# Nanobody substitutions against flagellar FliJ

The target is the flagellar FliJ protein of an unclassified Limnohabitans.

Target sequence: MSNRVFEVLQQMLKLRKDRSVAQSKRVQAEYERVRNFNLQVESYAKEYETQWVKAAKEGDSVLNLQTQANFGLNLRATAKSQEPEVQALKSQSREALDKALQDAQRLKTLQSFLAKRKQQRQHQFEKHEDKALEDVLQARQNSK

Starting nanobody, numbered sequentially: EVQLVESGGGLVQAGGSLRLSCVASGITVSDDFLAWYRQPPGNERDWVATIYEVLIAYADSVKGRFTVSRDNAKNTLYLQMNSLEPEDTATYYCWDLFSQIWGQGTLVTVSS

Modelled complex:
């Protein structure tokens, strides 16, 4: 098998690994963005609930209390409705990471194989040179 | 667990044809770097053919006579050997690069 085949394969695997790593980073970033936004919506819902309790204790108007409660309920409904998307993106991010790890391992396996193949060919070449030198030295001794 | 099982070897007259099969489990033949090697009696293993996606390559000694292919539905790698010569006599092995696994081999004997 020619070295040109392995060079092409190594280039293909490197491109594939670079693409899947980039995709994994993009999907992870999208998951984090959506997750953080949903956590922020939940934080605002809790803040409106805290303000509602404080306003009710201080005797605020019925209209203001209803307005704050409605905002909090709407925020909670929004956060709950987005949770399936957050979990789907989490799952997609795990899949993209697994693909990137596989592609990286395949490139590493090829590189290790090629390094061993080169080392074995170099060792056999050096062994043949050492044998040739030994044969020359032995022939000089025997000509005496 | 990756397993490769060769079959289809046997005795054939020079000029004849054989098709070898390599049934894979634990890998998907469409996604892997697969190769055929052969070991003539008393010699080292020699590369014969490789298939990976659209990449197909052959040793010079078999070009035009041997064809590598696969059936993804059966998860099987094939080697079609035509115009067989006595020097093609060997044990033929299936190999997967990414798992580093060899099959047990199948013997092909080409008589003159």
């Amino acid at each position: 098998m020619s070295n040109r085949v392995f060079e092409v394969l190594q280039q293909m695997l490197k491109l594939r690994k670079d693409r899947s790593v980039a995709q994994s980073k993009r999907v992870q970033a999208e998951y984090e963005r959506v997750r953080n936004f949903n956590l922020q919506v939940e934080s605002y819902a809790k803040e409106y609930e805290t303000q509602w309790v404080k306003a009710a204790k201080e005797g605020d108007s019925v209209l203001n209390l209803q307005t704050q409660a409605n905002f909090g309920l709407n925020l909670r409904a929004t956060a709950k409705s987005q949770e399936p998307e957050v979990q789907a993106l989490k799952s997609q991010s795990r899949e993209a990471l697994d693909k990137a790890l596989q592609d990286a391992q395949r490139l590493k396996t090829l590189q290790s194989f090629l390094a061993k193949r080169k080392q074995q060919r170099q060792h056999q070449f050096e062994k043949h040179e050492d044998k040739a030198l030994e044969d020359v030295l032995q022939a000089r001794q025997n000509s005496k | 667990e990756v397993q490769l099982v060769e079959s289809g070897g046997g005795l054939v007259q020079a000029g004849g044809s054989l098709r070898l099969s390599c049934v894979a489990s634990g890998i998907t033949v469409s996604d892997d770097f697969l190769a055929w090697y052969r070991q003539p009696p008393g010699n080292e293993r020699d590369w014969v053919a490789t298939i990976y996606e659209v990449l197909i390559a052959y040793a010079d000694s078999v070009k035009g006579r041997f064809t590598v292919s696969r059936d993804n539905a059966k998860n099987t790698l094939y080697l079609q050997m035509n115009s067989l010569e006595p020097e093609d006599t060997a044990t033929y092995y299936c190999w997967d690069l990414f798992s580093q696994i060899w099959g047990q081999g199948t013997l092909v004997t080409v008589s003159s």

All structures, and all verdicts on whether binding rises, falls or holds, come from computation rather than measurement.

## F33M and Y52E

The binder's F33 rests on the target's M1 and L9, while Y52 contacts L9 and L13 and hydrogen-bonds to R16. What do methionine and glutamate do here?

The mutant is much less likely to bind, by the model, and has no reliable placement. Glutamate might pair with R16, but probably cannot replace a ring covering two leucines. The starting design remains the template, the best design yet and the basis for each mutant.

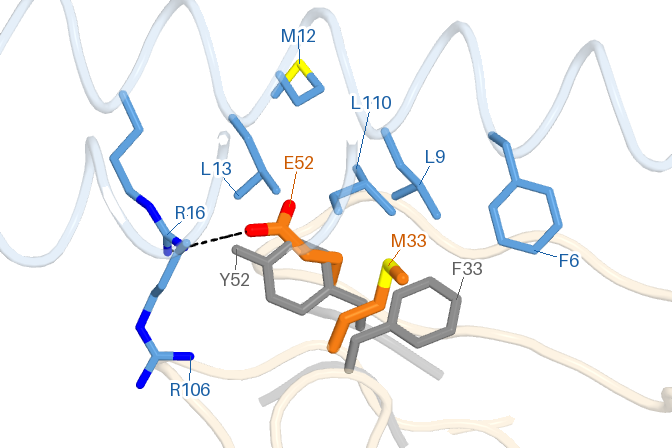
Y52E and F33M near target L9, L13 and R16, with old side chains gray, new ones orange and target residues blue. Here and below, any dashes link polar atoms that lie close in one sampled model; the description keeps to bonds found in a majority of the models.

## F33Y and E53S

F33 touches the target's M1 and L9, and E53 forms a salt bridge with its R16. How do tyrosine and serine compare?

Predicted binding is much weaker, with no dependable pose. Serine gives up the charge pair and tyrosine brings a hydroxyl to a nonpolar patch; either could be responsible.

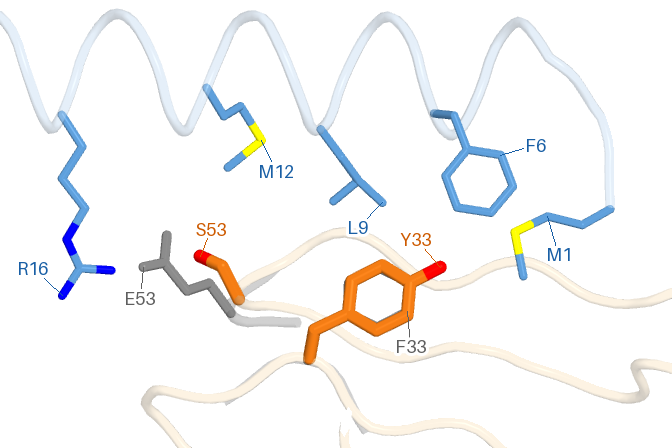
F33Y and E53S with target M1, L9 and R16.

## T50L and F98Q

T50 meets the target's M1, and F98 lies against its L13 and R106. What follows from leucine and glutamine?

The modelled interaction gets far weaker, and the binder finds no convincing position. Glutamine probably lacks the flat surface needed between a leucine and an arginine, though L50 may also crowd its site.

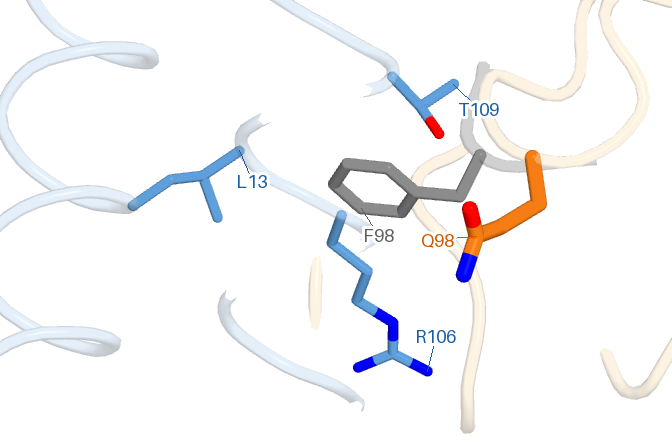
F98Q with target L13, R106 and T109.

## D31Y and Q100F

D31 makes a backbone hydrogen bond to the target's R106, while Q100 grazes T109 and F113. What happens when both become aromatic?

This mutant is predicted to bind more weakly. Y31 keeps the backbone bond and F100 settles against T109, so the contacts do not explain the decline. Losing a negative charge near R106 is one possibility.

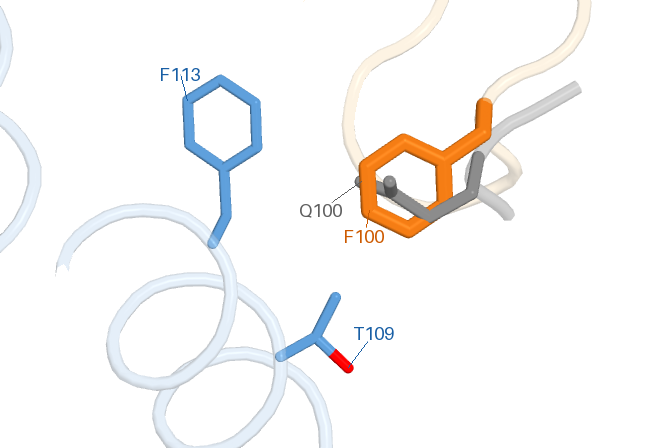
Q100F with target T109 and F113.

## F33L and V54Y

F33 covers the target's M1 and L9, whereas V54 has no lasting contact. How does the binder fare with leucine and tyrosine?

It is predicted to bind more tightly, and this mutant becomes the template. L33 retains L9 and Y54 reaches M12. Elsewhere, the binder's L55 gains contact with V8, and D31 gains salt bridges to R16 and R106. A smaller residue at 33 may let the loops settle, or Y54 may add useful surface; their effects cannot be separated.

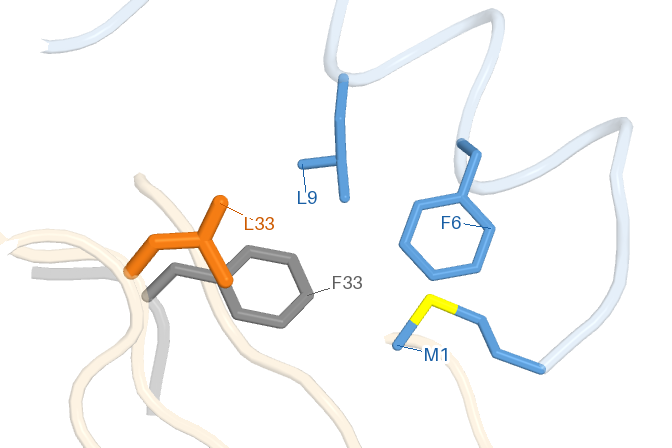
F33L with target M1, F6 and L9.

## T50A and A57Q

T50 touches the target's M1, and A57 its V5. What comes of shrinking one and lengthening the other?

The modelled interaction becomes much weaker. A50 still meets M1, and Q57 touches both M1 and V5. However, D31 loses both salt bridges and the binder's L97 loses T109, suggesting a small shift that disrupts distant contacts.

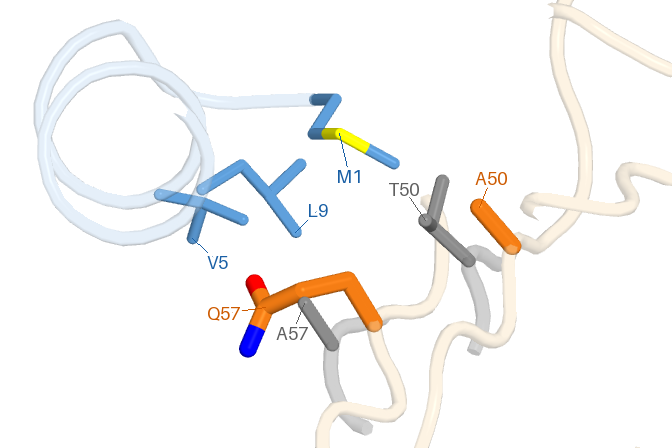
A57Q and T50A with target M1, V5 and L9.

## E53M and F98T

E53 touches the target's M12 and pairs with R16, while F98 contacts L13 and R106. What do methionine and threonine change?

By the model, binding is far less likely. The binder adopts another pose, with M53 against the target's L73 and T98 just brushing V62 and Q66. Removing a salt bridge and a ring together probably leaves too little to hold the original site.

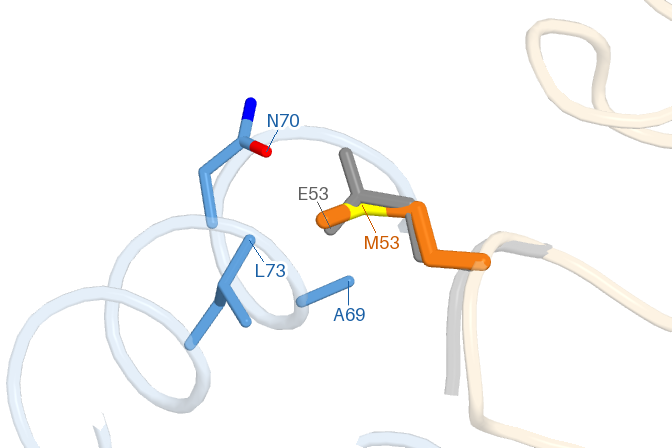
E53M with target A69, N70 and L73, the old binder overlaid on the new pose.

## D31E and Y54D

D31 forms salt bridges with the target's R16 and R106 and a backbone bond to R106; Y54 rests on M12. What is the effect of glutamate and aspartate?

Predicted binding weakens. E31 keeps only the backbone bond, and D54 makes no persistent contact. Glutamate's extra length may misplace the charge, while aspartate is a poor partner for methionine.

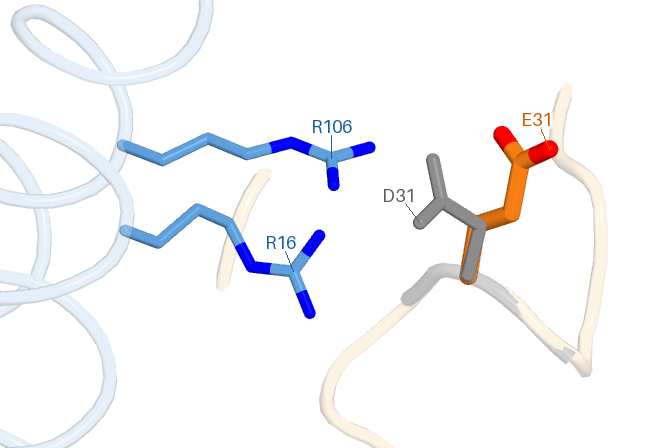
D31E with target R16 and R106.

## L55F and W95F

L55 lies along the target's V8, L9 and M12, and W95 against its F113. How does phenylalanine perform at both positions?

The modelled interaction gets stronger, and both substitutions join the template. F55 keeps the leucine's partners and adds V5, which the binder's W47 now also touches. F95 still meets F113. Broader coverage of this nonpolar helix face plausibly helps, although the smaller ring at 95 may contribute.

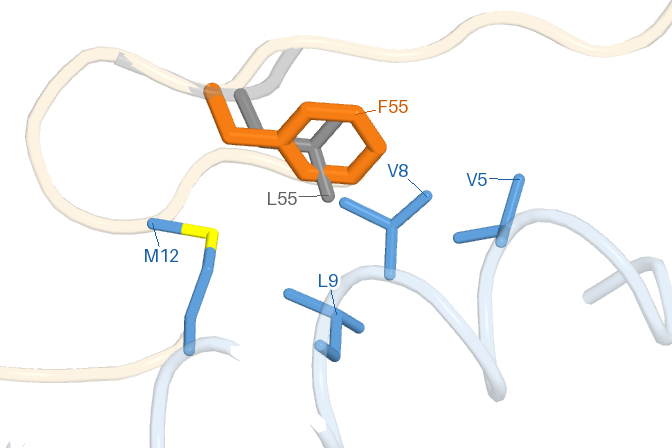
L55F with target V5, V8, L9 and M12.

## F55L and F98G

F55 spans the target's V5, V8, L9 and M12, while F98 adjoins L13 and R106. What results from leucine and glycine?

The mutant is predicted to bind much more weakly, with no trustworthy pose. Earlier templates accommodate L55, so the likelier cause is glycine, which removes the side chain at 98 and may loosen CDR3.

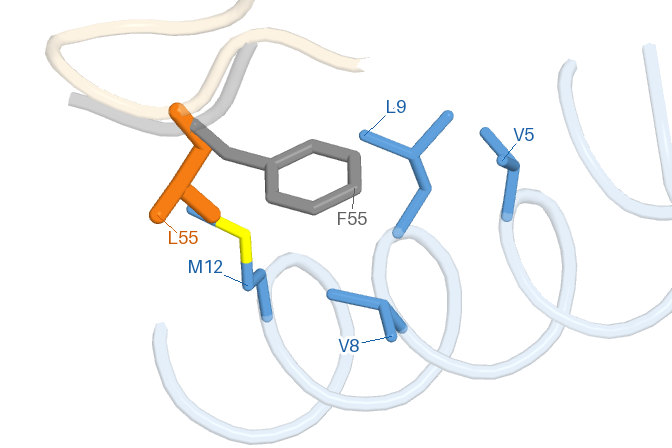
F55L with target V5, V8, L9 and M12, the mutant overlaid on the template's pose.

## T50R and F55W

T50 contacts the target's M1, and F55 its patch from V5 to M12. How do two larger side chains behave?

The model makes binding much less likely. The pose changes: R50 has no stable partner, and W55 lands on the target's L97. Arginine's charge or the bulk of either residue may be incompatible with the original site.

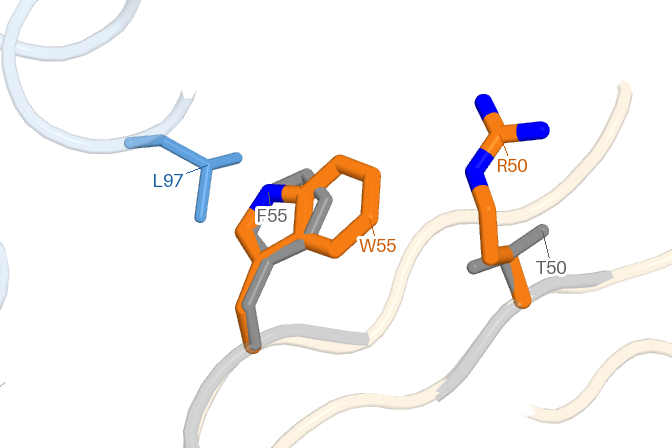
F55W and T50R with target L97, the old binder overlaid on the new pose.

## D31N and Y52K

D31 has a salt bridge and backbone bond to the target's R106. Y52 covers L9, M12 and L13 and hydrogen-bonds to R16. What do asparagine and lysine bring?

The modelled interaction weakens sharply, and no clear arrangement emerges. The pair removes a ring and makes the binder more positive beside two arginines, both plausible costs.

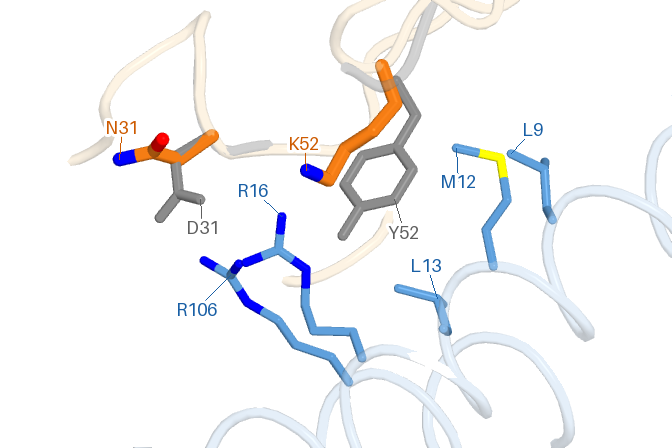
Y52K and D31N with target L9, M12, L13, R16 and R106, the mutant overlaid on the template's pose.

## L33Y and F55Q

L33 touches the target's L9, as does F55, which also reaches V5, V8 and M12. Where do tyrosine and glutamine lead?

They lead to much weaker predicted binding and an uncertain pose. Both put polar groups against a hydrophobic surface, where hydrogen-bond partners are probably scarce.

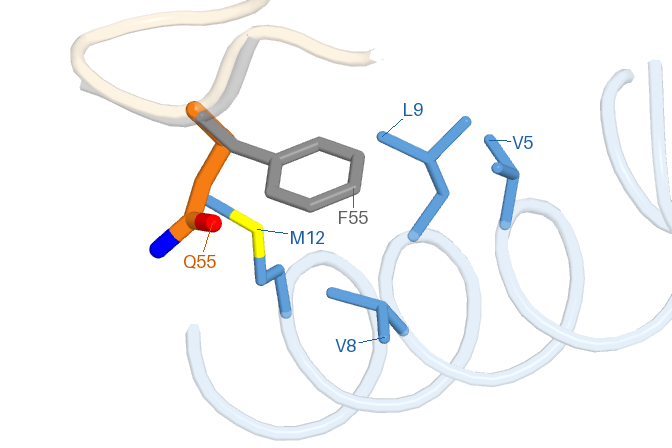
F55Q with target V5, V8, L9 and M12, the mutant overlaid on the template's pose.

## Y52R and F98V

Y52 contacts the target's L9, M12, L13 and R16, and F98 its L13 and R106. What happens with arginine and valine?

Binding becomes far less likely in the model, which cannot place the binder reliably. R52 may repel R16, and valine, although hydrophobic, probably lacks phenylalanine's reach.

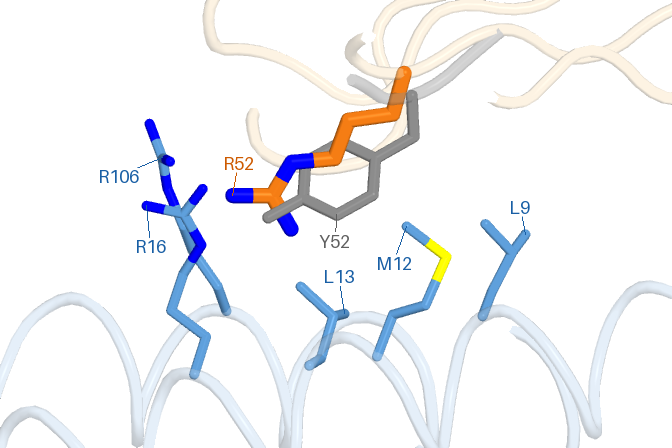
Y52R with target L9, M12, L13, R16 and R106, the mutant overlaid on the template's pose.

## F95H and L97Y

The binder's F95 meets the target's F113, and its L97 nestles against T109, L110 and F113. How do histidine and tyrosine compare?

This mutant is predicted to bind much more weakly. H95 only skims F113, while Y97 touches M1 and F113 but no longer T109 or L110. Histidine may be too polar here, and tyrosine too large for the leucine's niche.

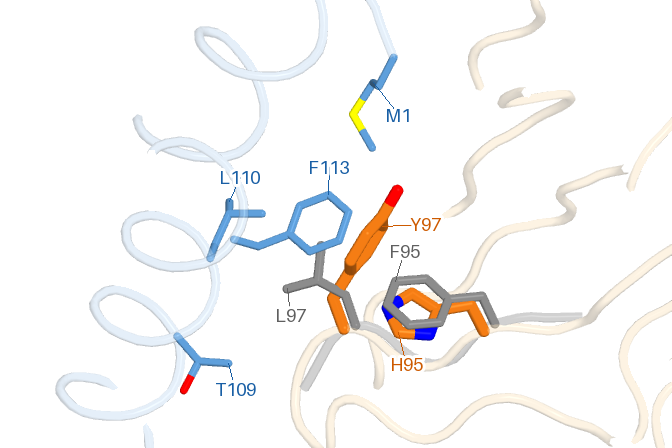
L97Y and F95H with target M1, T109, L110 and F113.

## The final design

The best design carries F33L, V54Y, L55F and W95F. It is predicted to bind much more tightly than the start, with moderate confidence in the interface.

Final sequence: EVQLVESGGGLVQAGGSLRLSCVASGITVSDDLLAWYRQPPGNERDWVATIYEYFIAYADSVKGRFTVSRDNAKNTLYLQMNSLEPEDTATYYCFDLFSQIWGQGTLVTVSS

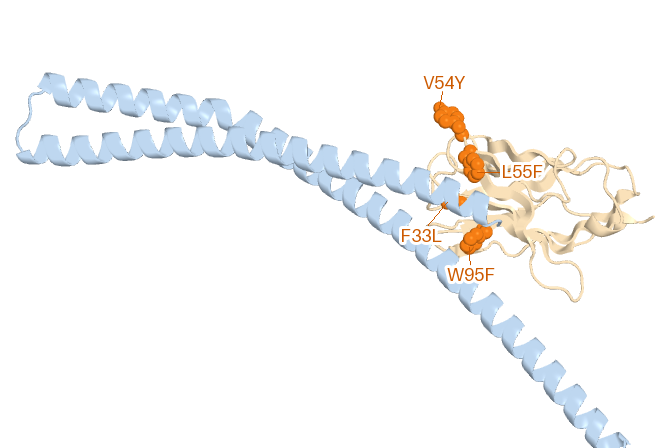
The final complex, with the target pale blue, the binder pale orange and substituted side chains as orange spheres.

## What FliJ wants from a binder

Because every mutant pairs two substitutions, single-position preferences are inferences.

The predictions favor hydrophobic coverage of the target's V5, V8, L9, M12 and L13, supplied by the binder's L33, F55 and Y52, whose hydroxyl can also bond to R16. Y54 accompanies a gain, though its M12 contact is not evident in the final model. On the target's other helix, they favor the binder's F95 and L97 against F113, with F98 spanning L13 and R106. Every mutant replacing Y52 or F98 fares far worse in the model.

The predictions also favor acidic residues facing the target's arginines: D31 and D32 for R106, and E53 for R16. Near the target's M1 and V5, they favor keeping the compact T50 and A57. They disfavor a charge at 52, polar groups at 33, 55 or 95, extra bulk at 50 or 97, and removal of the ring at 98.